Substitutions in a nanobody against a bacterial cyclic nucleotide-binding protein

The starting design was a 125-residue nanobody that had no reliably predicted seat on its target, a bacterial cyclic nucleotide-binding domain-containing protein. All structures and binding changes here were computed, not measured.

Target sequence: MNHNSKATDDNYPGRAQKPQQVQGKALSIMNEQYAEIIKEFPLFRGFTLHGAKLLLECGEVKEYSPGEVVLNEGDSPTFVLLVLTGEMQVFIERQGRDLVLTDASPGTILGELAVLCGMPRSASVRALEGSAVLQWSATDFRDLLLRDVFLSERIFRESLRTLIEKERSLIDSLSRAQAGRNPGG

Starting nanobody: EVQLVESGGGLVQPGGSLRLSCAASGFNFGIHVIAWFRQAPGKEREGVSGILVIIGRTYYADSVKGRFTISSDNAKNTVYLQMNSLRPEDTAVYYCARGKTGSLRPLRPENFDYWGKGTLVTVSS

Predicted starting complex, target first:
Amino acid sequence: MNHNSKATDDNYPGRAQKPQQVQGKALSIMNEQYAEIIKEFPLFRGFTLHGAKLLLECGEVKEYSPGEVVLNEGDSPTFVLLVLTGEMQVFIERQGRDLVLTDASPGTILGELAVLCGMPRSASVRALEGSAVLQWSATDFRDLLLRDVFLSERIFRESLRTLIEKERSLIDSLSRAQAGRNPGG
Amino acid sequence: EVQLVESGGGLVQPGGSLRLSCAASGFNFGIHVIAWFRQAPGKEREGVSGILVIIGRTYYADSVKGRFTISSDNAKNTVYLQMNSLRPEDTAVYYCARGKTGSLRPLRPENFDYWGKGTLVTVSS
């Protein structure tokens, strides 16, 4: 009964390819669905559907198969990822073994600190299951933050929160190690 | 209001087939994991199969792989579980559930926020 007109249908006209009309419509539908996913993430609270679609237009959606490595420790930081669906795992390699640091669920941004600070990747990332991500080039990500003060503030705040929590954890561990070195307490 | 309504349960002989339906309403069907769980008397609720429509991915528990097929009809906001080669151990109440995230990691009840009332499947020996 409802034959809803989709405002984003057939709106990928910049390419001269023959399957582009069908491909453009499929991409428009996918972008609308991914935009709805993005709006549900806490980091993007308050974004309109239009704002979320702009985030997608600034980047590229990529899919990864289970076990596929997405970021390699030590690489130059040329892009940033937002996990849309699936699950990722952050790990490092030491002494020939993978040491898992954390998992990354939908709504997590990965690789942003290395890009913002101009430093090599500090860890590797792999897909734990079939996953979709929104990928921005480092340049496009920086440009996005310059143009969107709300997003920029939220990303920097979350980055600082993470670093502070890690710092406190390290301070707690150091304090326990120092107390243990002094046997009388 | 989020609703999940199961149907299609019933009594079937071993080796038979049933098709369960889960009609979803009140949310964006295509961006959430929709999964089937089952609970036999005296047993813990266990994940059976799940689907995430937006990326076209499915999950099956090892115990049902090759016998059960999950699918969707997006126009009707409905997920189906085709159950073939049914065994007495498949007897359970089957529940449809919606995932909190778009992850198809091992189906655990704590990762699902909305549940249907369930539909009984009995496979007589």
């Amino acid at each position: 009964m409802n034959h809803n007109s989709k405002a984003t249908d057939d709106n990928y006209p910049g390419r001269a390819q023959k399957p582009q009309q069908v491909q453009g419509k499929a991409l428009s539908i996918m972008n609308e669905q991914y935009a709805e996913i993005i709006k549900e993430f806490p980091l993007f609270r308050g974004f309109t559907l239009h704002g979320a679609k702009l985030l997608l237009e600034c980047g590229e959606v990529k899919e990864y198969s289970p076990g596929e490595v997405v970021l390699n420790e030590g690489d130059s930081p040329t892009f940033v990822l937002l996990v849309l669906t699936g699950e990722m795992q952050v790990f490092i390699e030491r002494q020939g073994r993978d040491l898992v640091l954390t998992d990354a669920s939908p709504g997590t941004i990965l690789g942003e600190l290395a890009v913002l600070c101009g430093m090599p990747r500090s860890a590797s990332v792999r897909a734990l299951e079939g996953s979709a991500v929104l990928q921005w080039s480092a340049t496009d990500f920086r440009d996005l933050l310059l143009r969107d003060v709300f997003l920029s503030e939220r990303i920097f705040r979350e980055s600082l929160r993470t670093l502070i929590e890690k710092e406190r954890s390290l301070i707690d561990s150091l304090s326990r190690a120092q107390a243990g070195r002094n046997p009388g307490g | 209001e989020v609703q999940l309504v199961e149907s299609g349960g019933g009594l079937v002989q071993p080796g038979g087939s049933l098709r369960l339906s889960c009609a979803a309403s009140g949310f964006n069907f295509g961006i959430h994991v929709i999964a089937w769980f089952r609970q036999a008397p005296g047993k813990e609720r266990e994940g059976v199969s799940g689907i995430l429509v937006i990326i076209g991915r499915t999950y099956y528990a090892d115990s049902v792989k090759g016998r059960f097929t999950i699918s969707s009809d997006n126009a009707k906001n409905t997920v189906y579980l085709q159950m073939n080669s049914l065994r007495p151990e498949d007897t359970a109440v089957y529940y449809c559930a919606r995932g909190k995230t778009g992850s198809l990691r091992p189906l655990r009840p704590e990762n699902f926020d909305y549940w249907g009332k369930g539909t009984l499947v009995t496979v007589s020996s």

Numbering runs sequentially along each chain and follows no antibody scheme. Each mutant was made from the incumbent, the best design up to that point, and compared with it.

Following F29L in CDR1, T58M in CDR2 and G102F in CDR3, the target was predicted to be bound better than by the starting design. A defined pose emerged, with F102 lying against target I37, E40, F41, T85 and P106 and making a main-chain hydrogen bond with target G86. Neither L29 nor M58 kept a consistent contact. An aromatic ring suits that largely hydrophobic patch, though the gain could not be assigned to any one substitution. All three were carried forward.

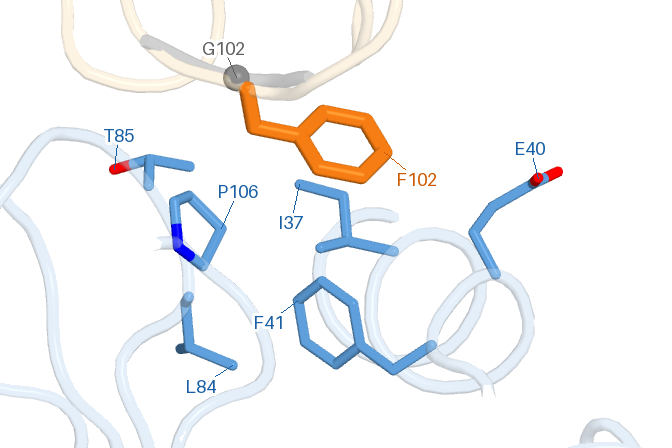
G102F, with the old binder laid onto the new pose, showing the old residue in gray, the new in orange, and target I37, E40, F41, T85 and P106 in blue. Each close-up shows one of several predicted models, with close polar atoms joined by dashes; the discussion ignores those that don't recur across predictions.

For the F102L mutant, we expected much weaker binding than the incumbent's. The nanobody could no longer be placed reliably. Leucine is hydrophobic too, so the patch probably needed the size or flat face of the ring.

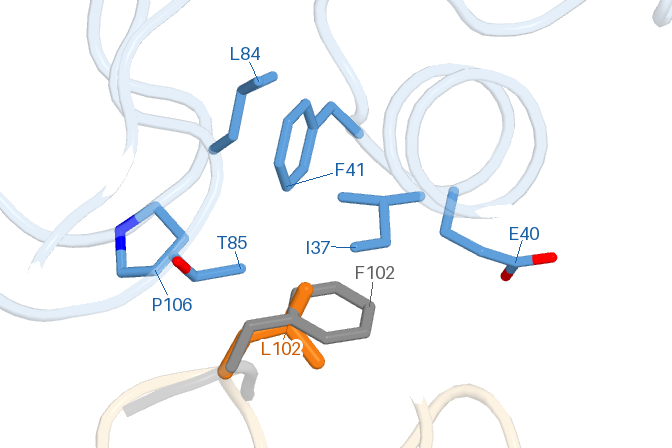
F102L among target I37, E40, F41, L84, T85 and P106.

For the CDR2 mutant R57T, predicted affinity rose, and it became the incumbent. Arginine had rested on target G130, whereas threonine only grazed G130 and T8. Binder R105 traded a hydrogen bond to the backbone of target L128 for packing against it, and binder N28 lost its hydrogen bond to target E36. These contacts did not readily explain the gain.

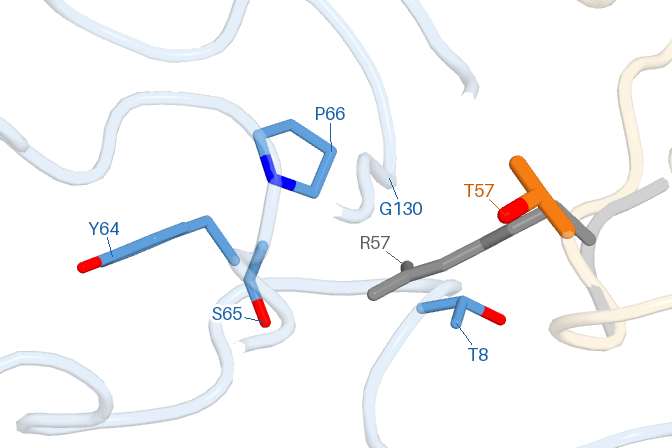
R57T near target T8, Y64, S65, P66 and G130.

With I31F in CDR1 and L52W and I55F in CDR2, modelled engagement was far worse, and no dependable pose remained. Binder I31 had lain against target Q33 and I37, L52 against T85, and I55 against E63, G130 and S131. The larger aromatic side chains may have crowded these sites.

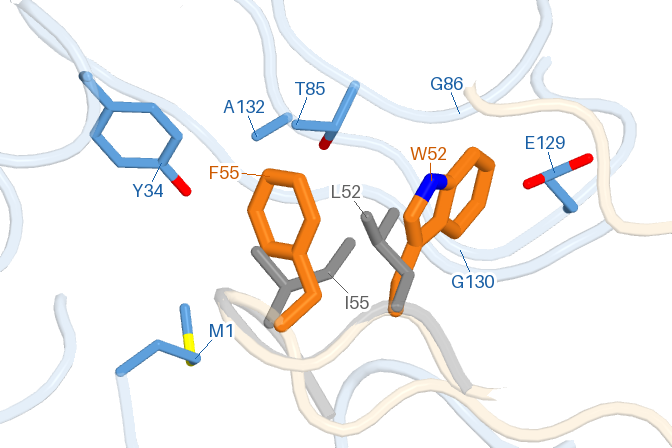
I55F and L52W laid onto the earlier pose, near target Y34, T85, G86, E129 and G130.

Following I54L in CDR2 with F102L and L104I in CDR3, the target was predicted to be bound much less well. The pose again became uncertain. In the incumbent, I54 met target helix residues Q33, Y34 and I37, and the L104 backbone hydrogen-bonded to target E129. Losing the F102 ring was a plausible cause, but the altered branching at 54 and 104 could also have mattered.

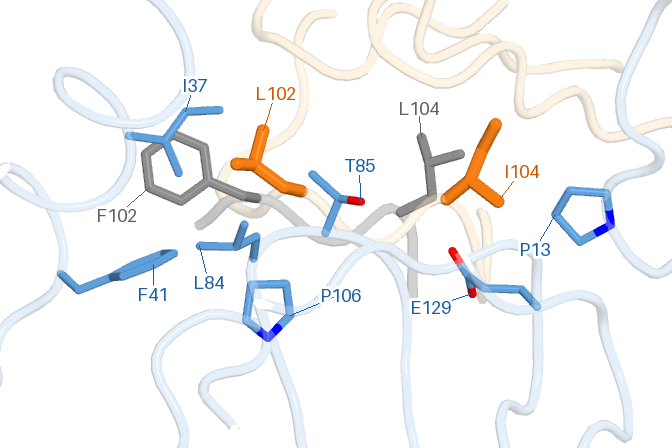
F102L and L104I with target P13, I37, F41, T85, P106 and E129.

For F102L alone, now in the T57 background, binding was expected to be weaker than the incumbent's. This time a shifted pose survived. Leucine kept target I37, T85 and P106 and the main-chain bond to G86, but lost E40 and F41. Binder S103 also lost its hydrogen bond to target G86 and its contact with P106. The ring apparently reached further across the patch and helped seat its neighbour, and F102 stayed.

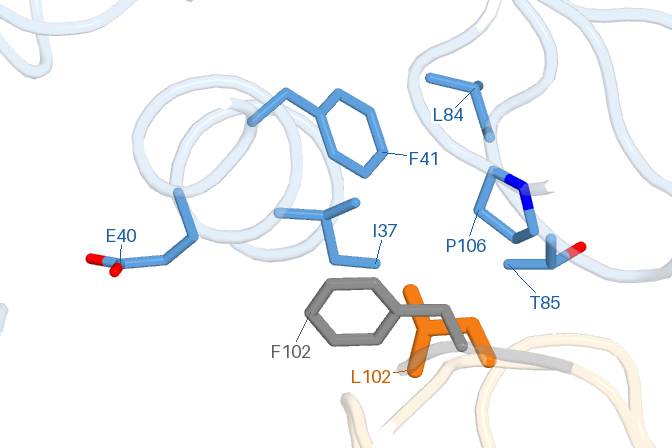
F102L beside target I37, E40, F41, T85 and P106.

For the CDR2 mutant combining I54F, I55V and M58T, computed affinity fell sharply. No convincing pose was found. The substitutions enlarged one packing isoleucine, shortened another and reverted a residue with no lasting target contact. A poorer fit at 54 and 55 seemed likely, but the effects could not be separated.

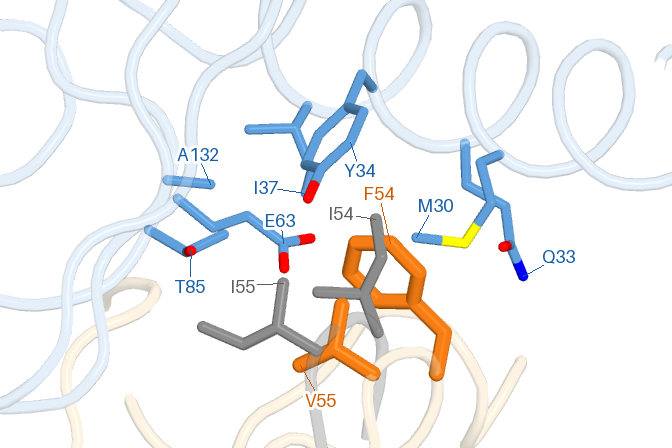
I54F and I55V near target M30, Q33, Y34, I37 and E63.

With L52D in place, the target was predicted to be engaged far less well. Leucine had covered target T85, and with aspartate the pose was undefined. A carboxylate there would presumably give up both nonpolar packing and some of its hydration.

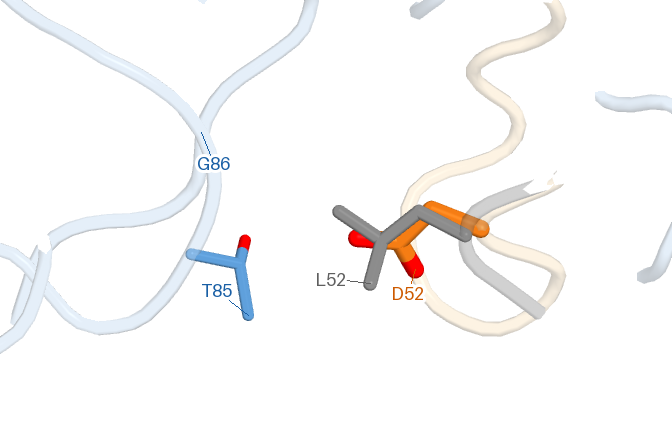
L52D laid onto the earlier pose, beside target T85 and G86.

Following I31M, predicted binding was much poorer than the incumbent's. The nanobody shifted, and methionine lay on target Q33 and E36, where isoleucine had met Q33 and I37. The compact, branched side chain was probably better at holding the hydrophobic contact with I37.

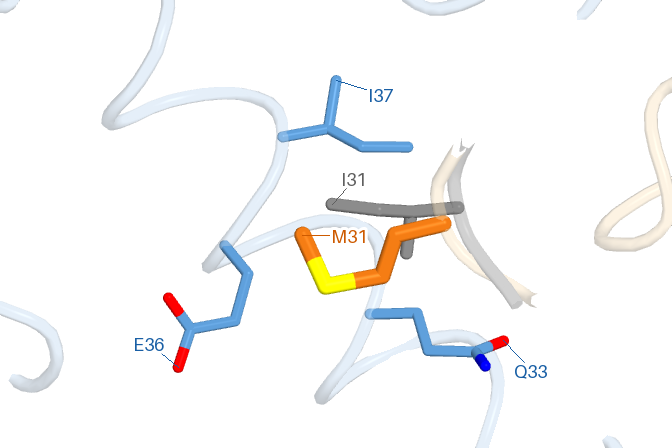
I31M beside target Q33, E36 and I37.

For the CDR3 mutant L107F, we expected much stronger binding, and it became the incumbent. Leucine had made no persistent contact, and phenylalanine only brushed target Y12. However, the pose shifted and binder R105 gained packing against target E87. So light a touch hardly explained so large a gain, and the ring may have acted indirectly through the seating of CDR3.

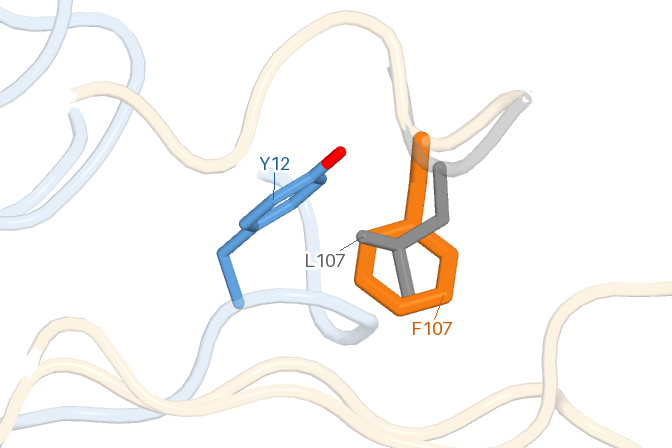
L107F near target Y12, with the old binder laid onto the new pose.

For the L104I mutant, predicted affinity fell relative to this new incumbent. The backbone hydrogen bond to target E129 survived, but the side chain now leaned on E129 instead of Y12. Packing of binder T57 on target G130 and binder R105 on target E87 was also lost. Leucine, branching further from the backbone, seemed better shaped to reach the tyrosine.

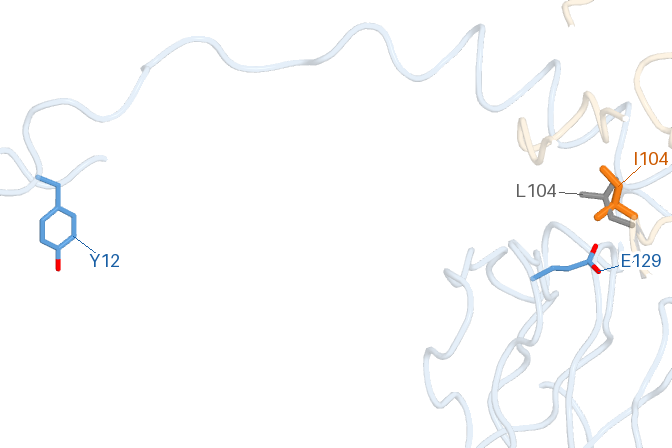
L104I with target Y12 and E129.

With F107M in place, the target was engaged less well in the model. The glancing contact with target Y12 disappeared. Since both methionine and leucine trailed phenylalanine, hydrophobicity alone appeared insufficient here, and a rigid ring may have been what counted.

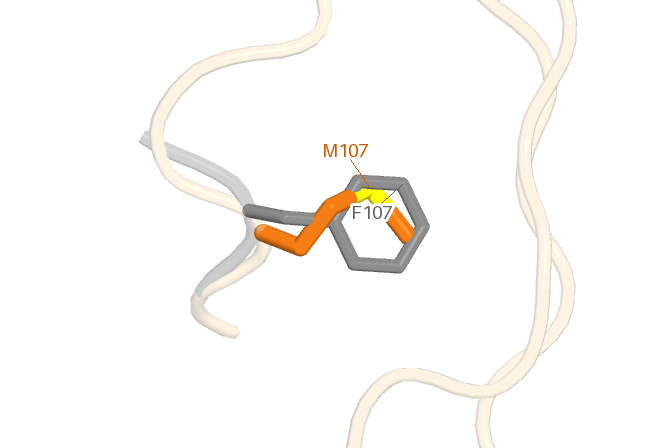
F107M, with the old binder laid onto the new pose and no target residue close enough to draw.

Following G30V in CDR1, the target was predicted to be bound about as well as before. Both residues merely skimmed target Q33. Binder I55 picked up target A132, while binder I54 lost M30, T57 lost its hydrogen bond to G130, and R105 lost E87. The position seemed to have room for a side chain, but the incumbent kept its glycine.

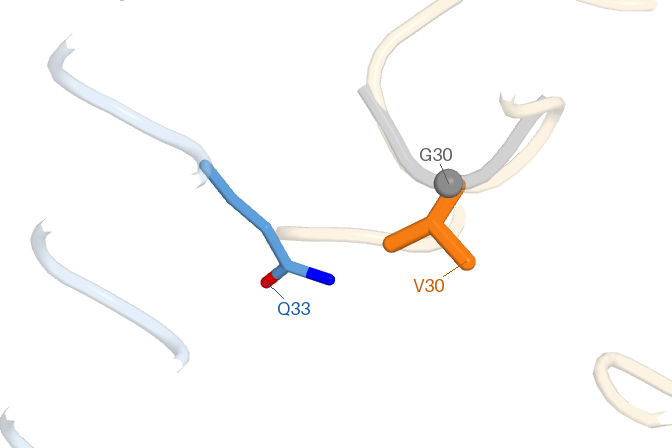
G30V beside target Q33.

For L52W alone, the expectation was far weaker binding. No trustworthy pose remained once tryptophan replaced the leucine against target T85. Taken with L52D, this suggested a site suited to a medium-sized nonpolar residue, with little tolerance for either bulk or negative charge.

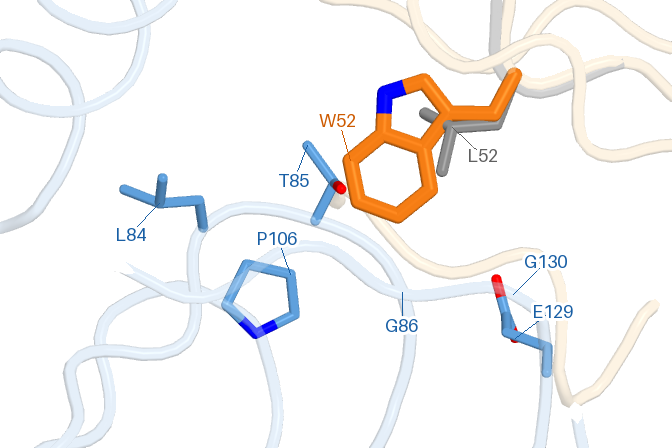
L52W laid onto the earlier pose, near target L84, T85, G86, P106 and E129.

For the mutant combining I54V with K100R and F102G in CDR3, computed affinity dropped steeply. The pose was unresolved. Binder I54 had rested on target M30, Q33 and Y34, while K100 had no stable contact. Removing the F102 side chain fitted the earlier losses with leucine, although this mutant did not isolate its effect.

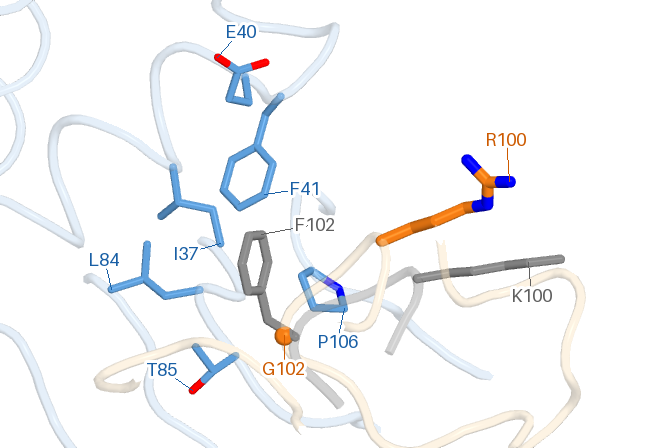
F102G and K100R with target I37, E40, F41, T85 and P106.

With G56A in CDR2, modelled engagement was about level with the incumbent's. Glycine had lightly touched target R15, whereas alanine made a main-chain hydrogen bond with target A16. The new bond brought no clear benefit, perhaps because it only replaced bonds to water, and the substitution was not kept.

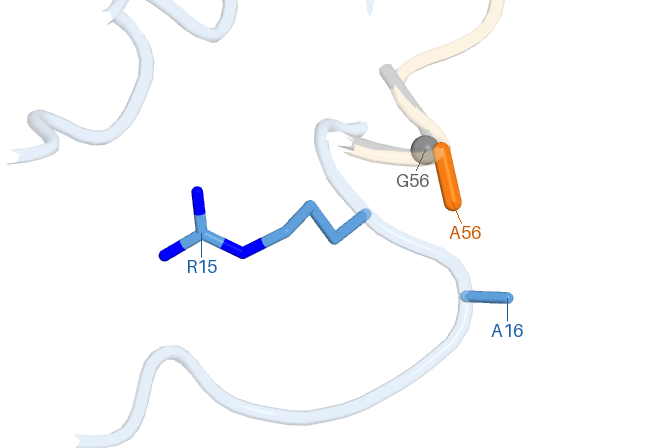
G56A beside target R15 and A16.

Following Y59F in CDR2, the target was predicted to be bound far more weakly. Tyrosine had packed against target N11 and Y12, and without its hydroxyl the nanobody had no reliable placement. That suggested a polar role, but no hydrogen bond from the hydroxyl to the target was identified, so the size of the loss went unexplained.

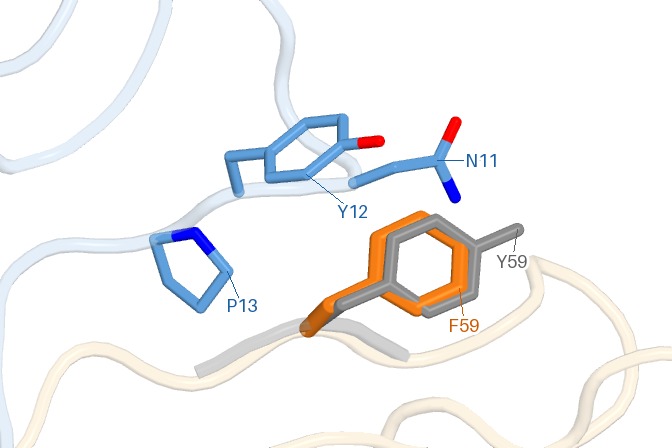
Y59F laid onto the earlier pose, beside target N11, Y12 and P13.

For the mutant carrying I31G, I55V and G56R, we expected much weaker binding than the incumbent's. Binder position 31 went from packing against target Q33 and I37 to only grazing I37, and position 55 moved from target S131 to E63. The arginine found no steady partner, and binder I54 lost target M30. Thinner packing on the helix was a plausible cause, as was placing a positive charge near target R15.

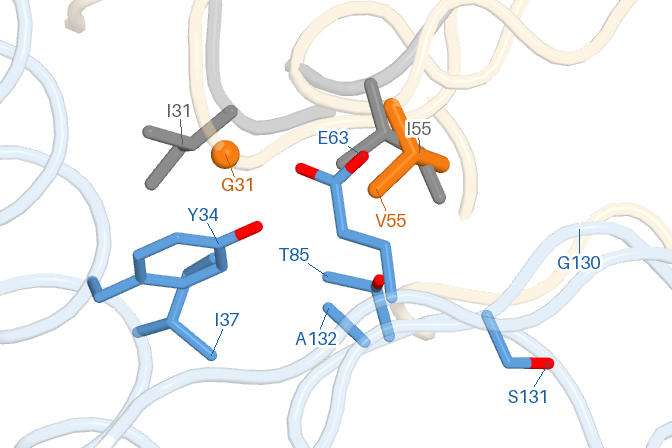
I55V and I31G with target Y34, I37, E63, G130 and S131.

The best design overall therefore carried F29L, R57T, T58M, G102F and L107F. It was predicted to bind far better than the start, with a confidently modelled interface.

Final nanobody: EVQLVESGGGLVQPGGSLRLSCAASGFNLGIHVIAWFRQAPGKEREGVSGILVIIGTMYYADSVKGRFTISSDNAKNTVYLQMNSLRPEDTAVYYCARGKTFSLRPFRPENFDYWGKGTLVTVSS

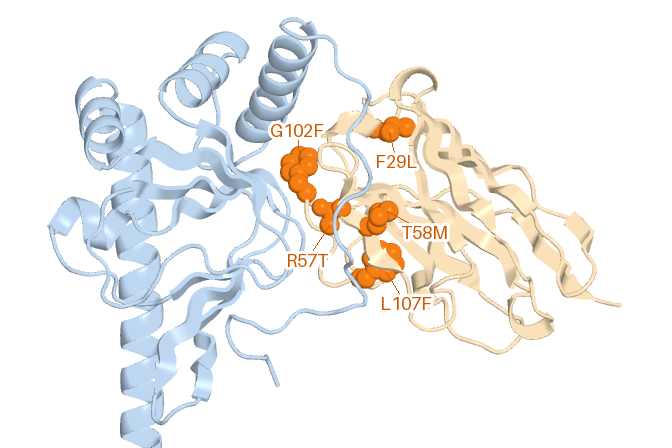
The whole final complex, with the target in pale blue, the binder in pale orange and the side chains that differ from the start as orange spheres.

For this target, the predictions favored phenylalanine at binder position 102, spanning target I37, E40, F41, T85 and P106. Beside it, binder S103 hydrogen-bonded to target G86, E87 and E129, and the backbones of binder L104 and R105 also held E129. Around target Y12, the preferred binder residues were leucine at 104, phenylalanine at 107 and tyrosine at 59. Framework Y60, D62 and K65 added hydrogen bonds to target D10 and N11, though these, like S103 and R105, were never varied.

In CDR1 and CDR2, the predictions favored medium-sized aliphatic side chains: I31 and I54 on the target helix, L52 on target T85 and I55 on target S131, with 54 and 55 tested only in combinations. Threonine was preferred to arginine at 57, beside target G130, while positions 30 and 56 tolerated a small side chain without benefit. The things to avoid were bulk or negative charge at 52, loss of the rings at 102 and 107, and seemingly conservative swaps such as I31M, Y59F and L104I.